# An antibody Fv against a Bacteroidales nuclear pore complex subunit

The starting design is an antibody Fv modelled against an acidic stretch of loop and helix on its target, a Bacteroidales protein annotated as a nuclear pore complex subunit. Nothing here is measured in a lab: both the structures and the outcomes are computed predictions.

Target sequence: MAKLLIMATDESPQIMFDPSRGILDVFGKSLPENINDFYSPLDQAVAKYVENPQPETTISFDLVYLNSASTKRILEIIYHFEKLYKSGAKVILNWYYDQFDEDMRDEGEDFARLTDLPVKMIEKLERL

Starting Fv: VH: EVQLVESGGGLVQPKGSLKLSCATSGFTFSDAHMHWVRQAPGKDLEWVARIQNKNKNYATYYAASVKDRITISRDDSQSMLYLEMNSLRSEDTAMYYCVRRQKGESGIPEIFWGQGTTLTVSS VL: EIQMTQTTSSLSASLGDRVTISCRASQDIGKYVNWYQQQPDGAVKLLIYYTSYLESGVPSRFSGSGSGTDYSLTITNLEQEDIATYFCQQFYNRTWTFGGGTKLEIK

Predicted structure:
């Protein structure tokens, strides 16, 4: 399967999905105007990946802004990986949040509560 | 300058209703999470309610002590925060503070308190 | 809900003294603690955020520390303007709770 690379903008995150390595990285701000259009290619790529996955899959979110519409789309993508996890594959979701960003911490804890996927909460220390 | 000005307090009879207001200025209101915090005379500060910003779709949270009697709301077009209280009790007598919580430019939290408005529930 | 306990309700000290105000959480709250100063007139301002970080404009004689369930605010070289009530507050979750406050008086 081909890699999916979407470059960041001021309002949308960078996405790097490498199915050959089982790695998904999402970084930046998630405030896109057309949320479905932005996340649809990722949702489709993940849906295909879970049909023939790697033995280990690592998902990482490192977001500084996240609106509620993006949260819904991200949760739908996470549900594909939850199904993979429940089938016996190794899947880990890393949720990064800045030291002073309790909103982003709370988002990650919400995802952990809403799914059976193992979520690792990773605090990024502020470097002033 | 950031300003938070509470109003609408006063003397109310038990089982009555009241709506408190907080007029805000000097910041982008739609970016802020807003809170009400109260303090009964000579007592502790008590968190009452939170309403989240536009990006969080205005989700609301309430202290257990006031759930079902109190509604927090906001009007971003007028930069106004509200607290509607029903079935008032003597224990609702307090100074009510409007509190702004926002992520600042450098990621450092910005937290500001209003001066408060007094609600007295008499019998 | 997370309980925040300040067992000392009032404290007297002399100008120039060092005082420490304690705050205990009912569970580990991961350093998600703020400290507030409430003036006698009721005005409240933030002093310390995230256990130990000083708010802009707050004198360096204020400091915070702690981890797990135990947190403290320390004031050195007490000045007359430090007459106030000091509250700790957890923000570990969306539902805030405050300590009972410690009223500081200068002898």
């Amino acid at each position: 399967m081909a890699k999916l690379l979407i470059m960041a903008t001021d309002e949308s995150p960078q996405i790097m999905f490498d199915p050959s390595r089982g790695i998904l990285d999402v970084f930046g701000k998630s405030l896109p105007e057309n949320i479905n259009d932005f996340y649809s290619p990722l949702d489709q790529a993940v849906a295909k990946y879970v049909e023939n996955p790697q033995p280990e899959t690592t998902i990482s979110f490192d977001l500084v802004y996240l609106n509620s519409a993006s949260t819904k789309r991200i949760l739908e993508i996470i549900y594909h990986f939850e199904k993979l996890y429940k089938s016996g594959a190794k899947v880990i979701l890393n949720w990064y949040y800045d030291q002073f960003d309790e909103d982003m911490r709370d988002e990650g804890e919400d995802f952990a509560r809403l799914t059976d996927l193992p979520v690792k909460m990773i605090e990024k220390l502020e470097r002033l | 300058e950031v300003q938070l000005v509470e109003s609408g307090g006063g003397l109310v009879q038990p089982k009555g209703s009241l709506k408190l207001s907080c007029a805000t200025s000097g910041f982008t209101f739609s970016d802020a999470h807003m809170h009400w915090v109260r303090q009964a005379p000579g007592k502790d500060l008590e968190w009452v309610a939170r309403i989240q910003n536009k990006n969080k779709n205005y989700a609301t949270y309430y202290a257990a002590s006031v759930k079902d009697r109190i509604t927090i709301s906001r009007d971003d077009s007028q930069s106004m925060l509200y607290l509607e209280m029903n079935s008032l009790r003597s224990e609702d007598t307090a100074m009510y503070y409007c509190v702004r919580r926002q992520k600042g430019e450098s990621g450092i939290p910005e937290i500001f308190w209003g001066q408060g408005t007094t609600l007295t529930v008499s019998s | 809900e997370i309980q925040m306990t300040q067992t000392t309700s009032s404290l007297s000290a002399s100008l120039g003294d060092r005082v420490t105000i304690s705050c205990r959480a009912s569970q580990d709250i991961g350093k998600y603690v703020n400290w507030y100063q409430q003036q006698p007139d009721g005005a409240v301002k933030l002093l310390i955020y995230y256990t130990s970080y000083l708010e802009s404009g707050v004198p360096s004689r204020f400091s915070g520390s702690g981890s797990g369930t135990d947190y403290s605010l320390t004031i050195t070289n007490l000045e007359q303007e430090d007459i106030a009530t000091y509250f700790c507050q957890q923000f570990y979750n969306r539902t805030w709770t405050f300590g009972g406050g410690t009223k500081l008086e200068i002898k």

Binder residues carry H: or L: for the heavy or light chain, and target residues have no prefix. Numbering is sequential along each chain.

Basic side chains of the Fv meet the target's carboxylates. H:Arg50 pairs with Asp103, H:Lys56 with Glu107, H:Arg101 with Glu102, H:Lys103 with Asp101, and L:Arg94 with Asp110. The target's Phe100 rests against H:Pro109, L:Tyr49, L:Tyr50 and L:Tyr53. In CDR-L3, L:Phe91 lies against Glu102, and the backbones of L:Phe91 and L:Tyr92 hydrogen-bond to Arg105.

## 1. L:Arg94→Leu

Bearing the L:Arg94→Leu substitution, the binder is predicted to bind far less strongly than the starting design. This CDR-L3 arginine lies along Asp106 and forms a salt bridge with Asp110 on the target's helix. Leucine offers those carboxylates no partner, a likely cause, although the mutant cannot be placed reliably enough to show its contacts. Arginine stays.

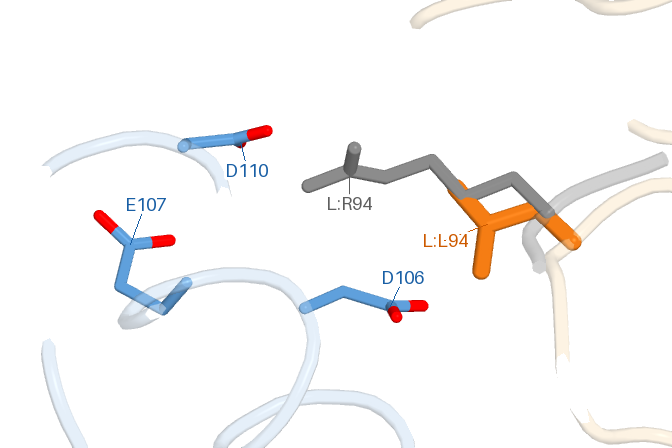
L:Arg94→Leu beside Asp106, Glu107 and Asp110, with the old side chain gray, the new one orange and target residues blue. The close-ups each come from a single predicted structure, whose polar contacts are dashed; a bond that most other predictions lack is treated as absent in the text.

## 2. H:Lys103→Trp

H:Lys103→Trp, when placed in the starting design, shifts predicted binding sharply for the worse. The CDR-H3 lysine pairs with Asp101 and donates a hydrogen bond to the Val64 backbone. Tryptophan only grazes Tyr65 and Asp101, and H:His33 loses its packing against Asp103. A bulky, neutral ring seems a poor replacement for a slender, charged donor, and it is not kept.

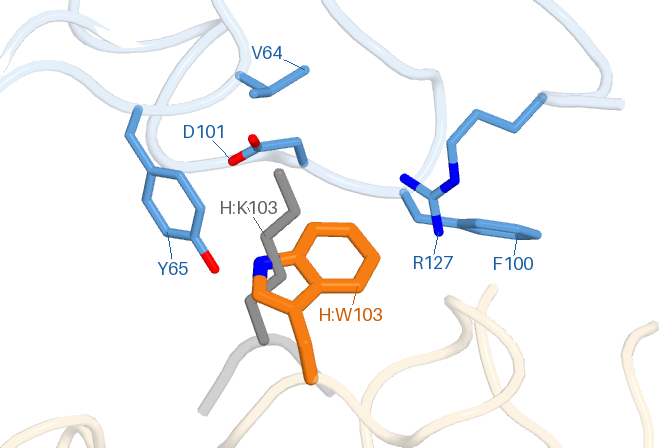
H:Lys103→Trp near Val64, Tyr65, Phe100 and Asp101.

## 3. L:Phe91→Trp

L:Phe91→Trp is worth a look, because it hardly moves predicted binding. The larger ring preserves the contacts with Glu102 and Arg105 and also reaches Phe100, while H:Arg50 switches its salt bridge from Asp103 to Glu102. More aromatic surface apparently brings no net benefit, and the starting design stands.

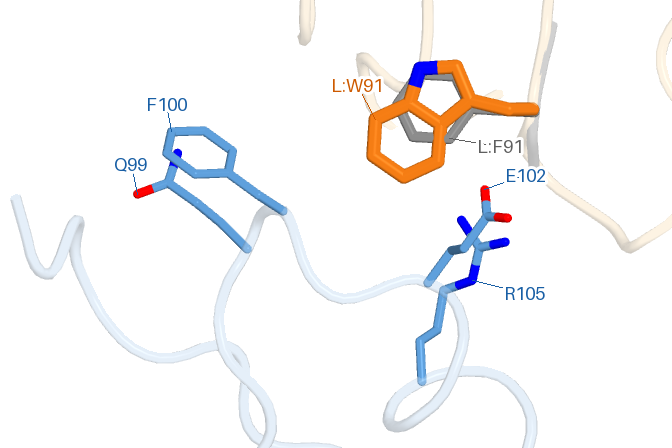
L:Phe91→Trp with Gln99, Phe100, Glu102 and Arg105.

## 4. L:Tyr49→Met

With L:Tyr49→Met, the binder is expected to hold the target much less strongly. Both side chains touch Phe100 from this framework position, but a flexible thioether may support the target's ring less well than a rigid phenol does. Elsewhere, new salt bridges form, while the hydrogen bonds linking H:Lys56 to Leu66 and L:Phe91 to Arg105 disappear. Tyrosine is retained.

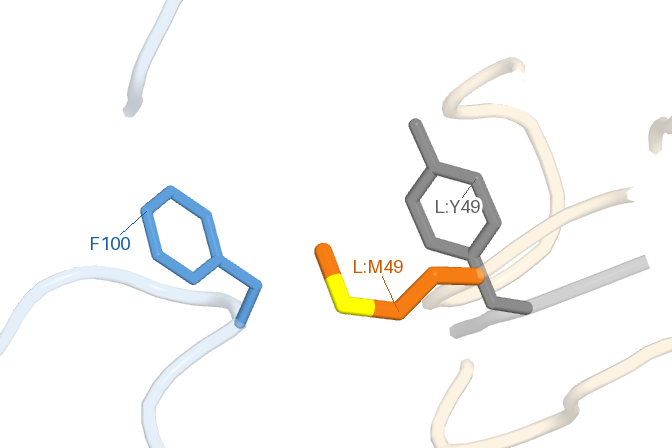
L:Tyr49→Met next to Phe100.

## 5. L:Arg94→Tyr

Placed in the starting design, L:Arg94→Tyr causes a large unfavorable shift in modelled binding. As with leucine, no dependable bound arrangement emerges. Tyrosine can donate a hydrogen bond but is uncharged, which suggests that polarity alone cannot replace arginine beside Asp106 and Asp110. The mutant is set aside.

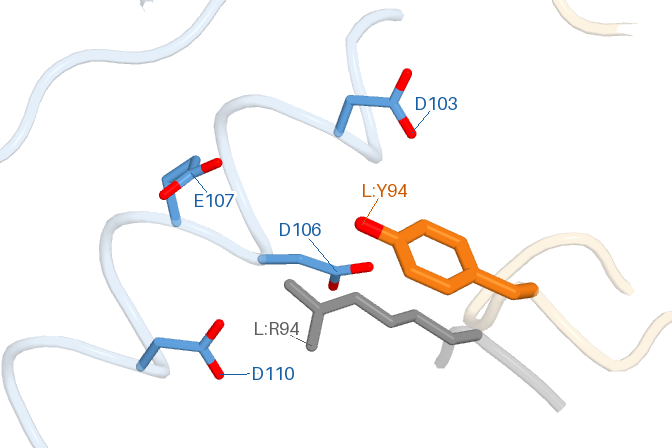
L:Arg94→Tyr with Asp103, Asp106, Glu107 and Asp110.

## 6. H:Asn55→Leu + H:Arg101→Leu + L:Arg94→Lys

H:Asn55→Leu + H:Arg101→Leu + L:Arg94→Lys deserves a look, because it impairs predicted binding. In CDR-H2, H:Leu55 touches Leu31 and Asn67 but lacks the asparagine's main-chain hydrogen bond with Ser68. H:Leu101 gives up the salt bridge to Glu102, which H:Arg50 now engages. L:Lys94 stays positive but pairs with Asp106 instead of Asp110. Any of these could contribute to the decline, and none is carried forward.

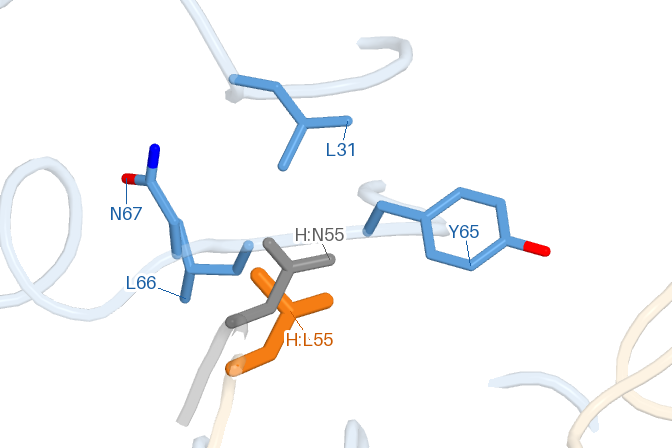
H:Asn55→Leu beside Leu31, Tyr65, Leu66 and Asn67.

## 7. H:Lys103→His

Carrying H:Lys103→His, the binder is predicted to bind far more weakly. Histidine merely brushes the stretch from Phe100 to Asp103, without the bonds to Asp101 and the Val64 backbone. It is shorter than lysine and mostly neutral. Taken with the tryptophan mutant, this points to a need for positive charge on a long, narrow side chain. Lysine stays.

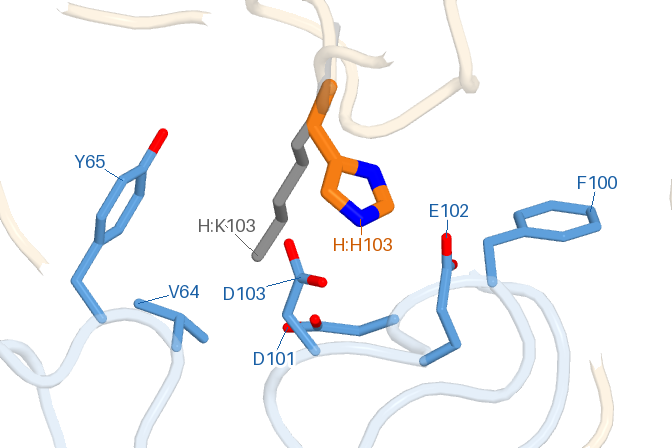
H:Lys103→His with Val64, Tyr65 and the stretch from Phe100 to Asp103.

## 8. L:Tyr92→Asn

L:Tyr92→Asn, when introduced into the starting design, shifts predicted binding favorably. The tyrosine bonds to Arg105 through its backbone, whereas asparagine only skims Arg105 and Asp106. H:Asn55 gains a hydrogen bond to the Leu66 backbone, and H:Lys103 loses its bond to Val64. The ring appears dispensable, but these contacts do not explain the gain. This mutant becomes the best design so far.

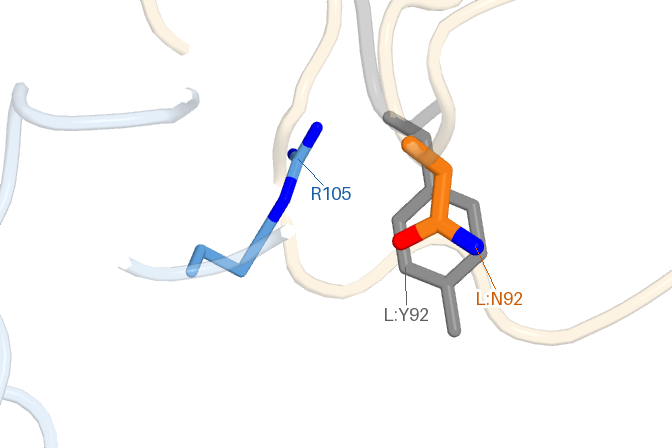
L:Tyr92→Asn next to Arg105.

## 9. L:Phe91→Ser

L:Phe91→Ser merits attention, because it improves computed binding. Where phenylalanine presses a nonpolar ring against Glu102, serine forms a hydrogen bond with it, and the backbone bond to Arg105 survives. A small hydroxyl plausibly suits the carboxylate better. H:Lys103 also recovers its bond to Val64, although L:Tyr53 loses one to Gln99. The serine is carried forward with L:Asn92.

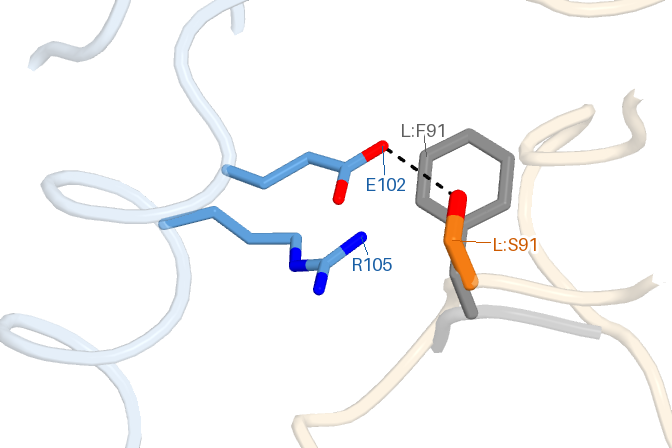
L:Phe91→Ser with Glu102 and Arg105.

## 10. H:Ile108→Arg + L:Tyr32→His + L:Asn93→Arg

Bearing H:Ile108→Arg + L:Tyr32→His + L:Asn93→Arg, the binder is predicted to bind more strongly than the best design so far. H:Arg108 keeps the isoleucine's contact with Phe100 and adds a salt bridge to Glu126, a dual role suited to arginine's hydrocarbon stem and charged tip. In CDR-L1, L:His32 still lies against Glu102 and Arg105 and bonds to Glu123, but lacks the tyrosine's bond to the Gln99 backbone.

L:Arg93 replaces a scarcely engaged asparagine and rests against Arg113 despite their like charges. Its neighbor L:Arg94 trades a salt bridge with Asp106 for one with Glu107 and gains a backbone hydrogen bond to Asp106. The Glu126 pairing is an attractive explanation, but no substitution is tested alone. All three are kept.

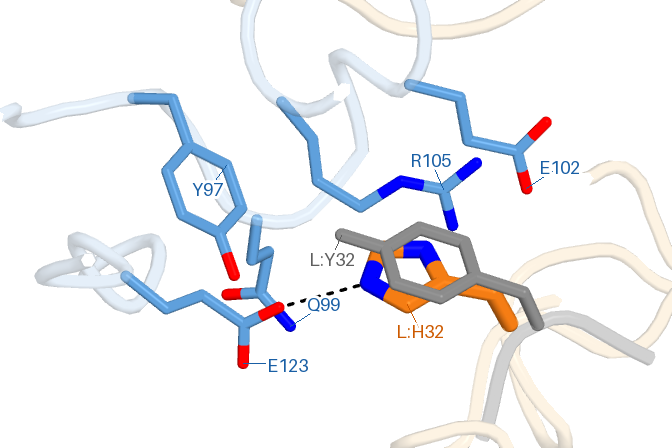
L:Tyr32→His among Tyr97, Gln99, Glu102, Arg105 and Glu123.

## 11. L:Gly30→Ala

L:Gly30→Ala, when placed in the best design so far, shifts predicted binding unfavorably. Glycine just reaches Glu123, and alanine makes no lasting target contact. Glu123 also loses its hydrogen bond with L:His32 and its packing with L:Tyr50. The added methyl group may act indirectly, by altering the shape of CDR-L1. Glycine is retained.

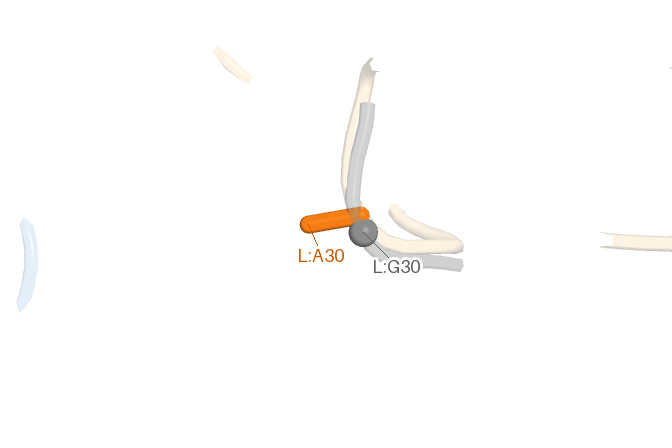
L:Gly30→Ala, with no target residue near enough to be drawn.

## 12. L:Tyr49→Phe

L:Tyr49→Phe is worth examining, because it weakens modelled binding. The ring still meets Phe100, yet Glu123 again loses contacts with L:His32 and L:Tyr50. The tyrosine hydroxyl has no evident target partner, so the cause is unclear. Since methionine also falls short, ring and hydroxyl together may help organize this region. Tyrosine stays.

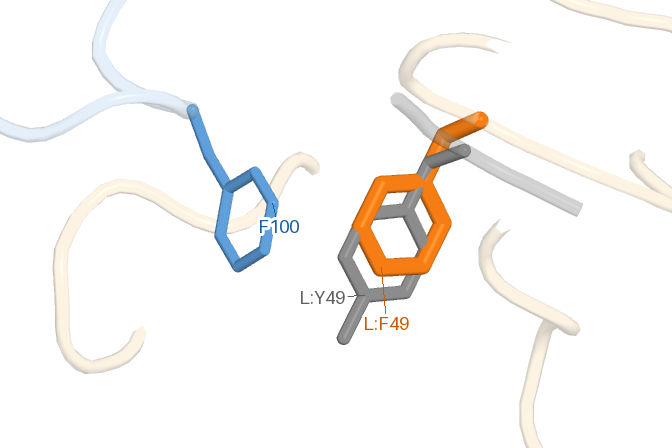
L:Tyr49→Phe beside Phe100.

## 13. H:Asn55→Met

With the H:Asn55→Met substitution, the binder is expected to bind with essentially unchanged strength. Methionine preserves the contacts with Leu31 and Asn67 and the main-chain bond with Ser68, and it extends to Tyr65 and Leu66. The extra packing brings no clear gain, so the backbone may matter more here than the side chain. Asparagine remains.

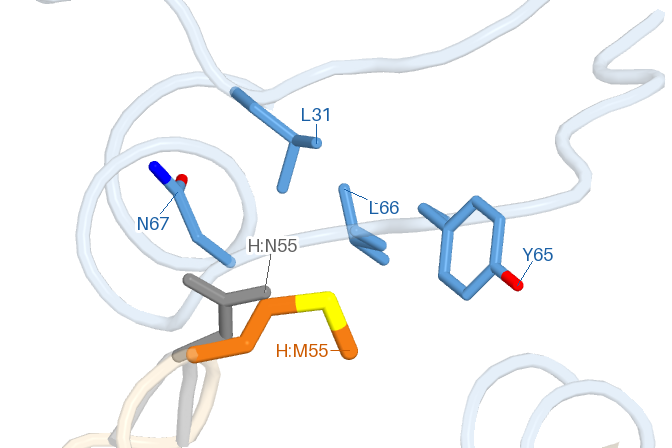
H:Asn55→Met with Leu31, Tyr65, Leu66 and Asn67.

## 14. L:Ser91→Phe

Introduced into the best design so far, L:Ser91→Phe shifts predicted binding steeply downward. Restoring the original ring replaces the hydrogen bond to Glu102 with simple packing. The backbone bonds from H:Lys56 to Ser68 and from L:Arg94 to Asp106 also vanish. The reversion supports the value of serine in the updated design and is not kept.

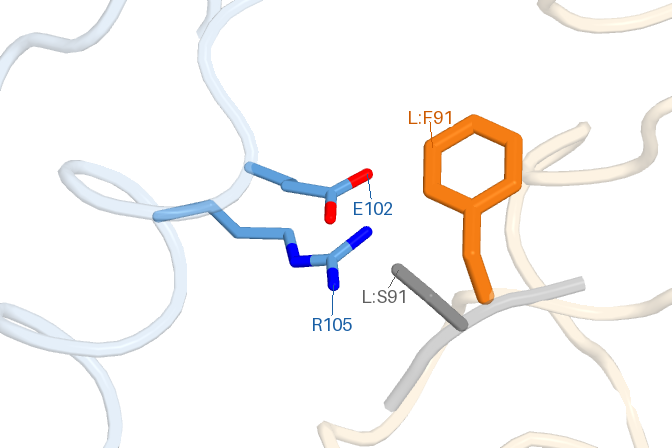
L:Ser91→Phe beside Glu102 and Arg105.

## 15. L:Ser91→His

L:Ser91→His repays a look, because it impairs computed binding. Histidine keeps the hydrogen bonds to Glu102 and Arg105, but H:Lys103 loses its hold on Val64 and Tyr65, and H:Lys56 its bond to Ser68. Hydrogen bonding alone therefore seems insufficient: a ring here, even a polar one, may change how the heavy chain sits. Serine stays.

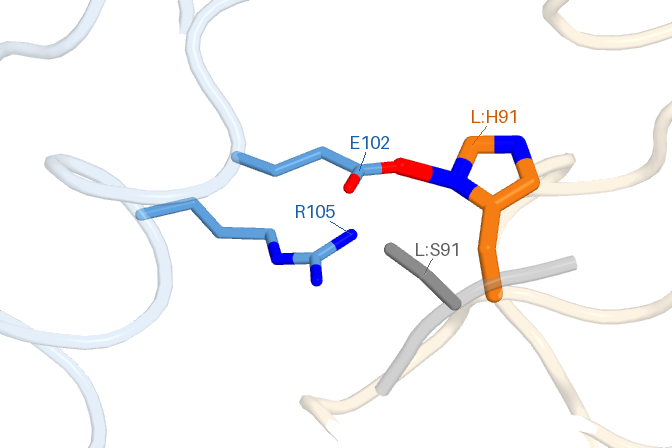
L:Ser91→His near Glu102 and Arg105.

## 16. H:Arg50→Ser + H:Asn55→Arg + H:Ser106→Arg

Bearing H:Arg50→Ser + H:Asn55→Arg + H:Ser106→Arg, the binder is predicted to bind far less strongly. H:Ser50 forfeits the salt bridge to Asp103. H:Arg55 keeps the main-chain bond with Ser68 and lies against the uncharged Leu31, Tyr65 and Asn67. H:Arg106, like the serine before it, only grazes Asp98 and Phe100. Neither new arginine forms an ion pair, and the lost one is a plausible cause, though it is not isolated. The set is discarded.

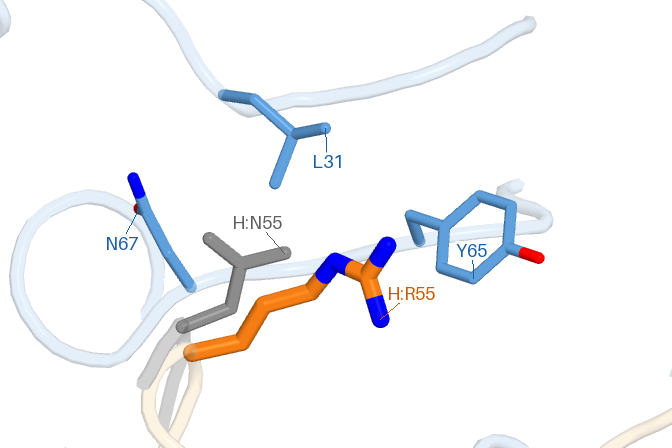
H:Asn55→Arg with Leu31, Tyr65 and Asn67.

## The resulting design

The best design overall is mutant 10, whose interface is modelled with confidence and whose predicted binding is far better than at the start. It carries H:Ile108→Arg + L:Tyr32→His + L:Phe91→Ser + L:Tyr92→Asn + L:Asn93→Arg.

Final Fv: VH: EVQLVESGGGLVQPKGSLKLSCATSGFTFSDAHMHWVRQAPGKDLEWVARIQNKNKNYATYYAASVKDRITISRDDSQSMLYLEMNSLRSEDTAMYYCVRRQKGESGRPEIFWGQGTTLTVSS VL: EIQMTQTTSSLSASLGDRVTISCRASQDIGKHVNWYQQQPDGAVKLLIYYTSYLESGVPSRFSGSGSGTDYSLTITNLEQEDIATYFCQQSNRRTWTFGGGTKLEIK

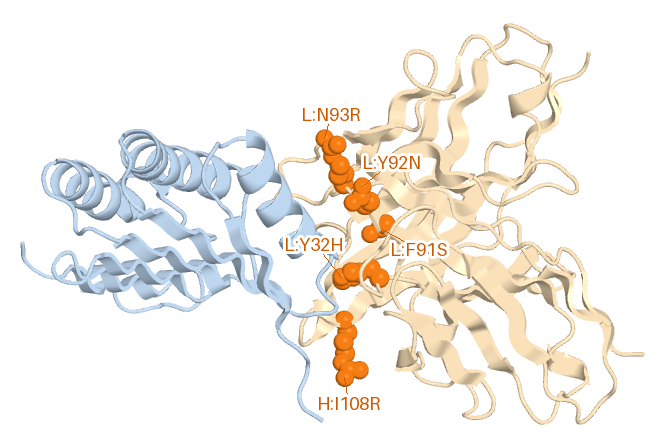
The final complex, with the target pale blue, the binder pale orange and the side chains that differ from the start as orange spheres.

## What this target wants from a binder

The predictions favor long, basic side chains that each reach a carboxylate. The clearest cases are H:Lys103 at Asp101 and L:Arg94 at Glu107 and Asp110. H:Arg50 at Asp103, H:Lys56 at Glu107 and H:Arg108 at Glu126 extend the pattern, though none is tested alone.

Around Phe100, the modelled interface uses light-chain tyrosines, with L:Tyr49 preferred over methionine and phenylalanine. Facing Glu102, the small hydrogen-bonding L:Ser91 is favored, and next to it L:Asn92 does better than tyrosine. L:Gly30 may help L:His32 and L:Tyr50 stay on Glu123. H:Asn55 can give way to methionine, which preserves its main-chain bond with Ser68.

The predictions argue against neutral replacements for H:Lys103 or L:Arg94, rings in place of L:Ser91, and even a methyl group added at L:Gly30. They also give no support for trading an established salt bridge for unpaired positive charge, or for adding contact area for its own sake.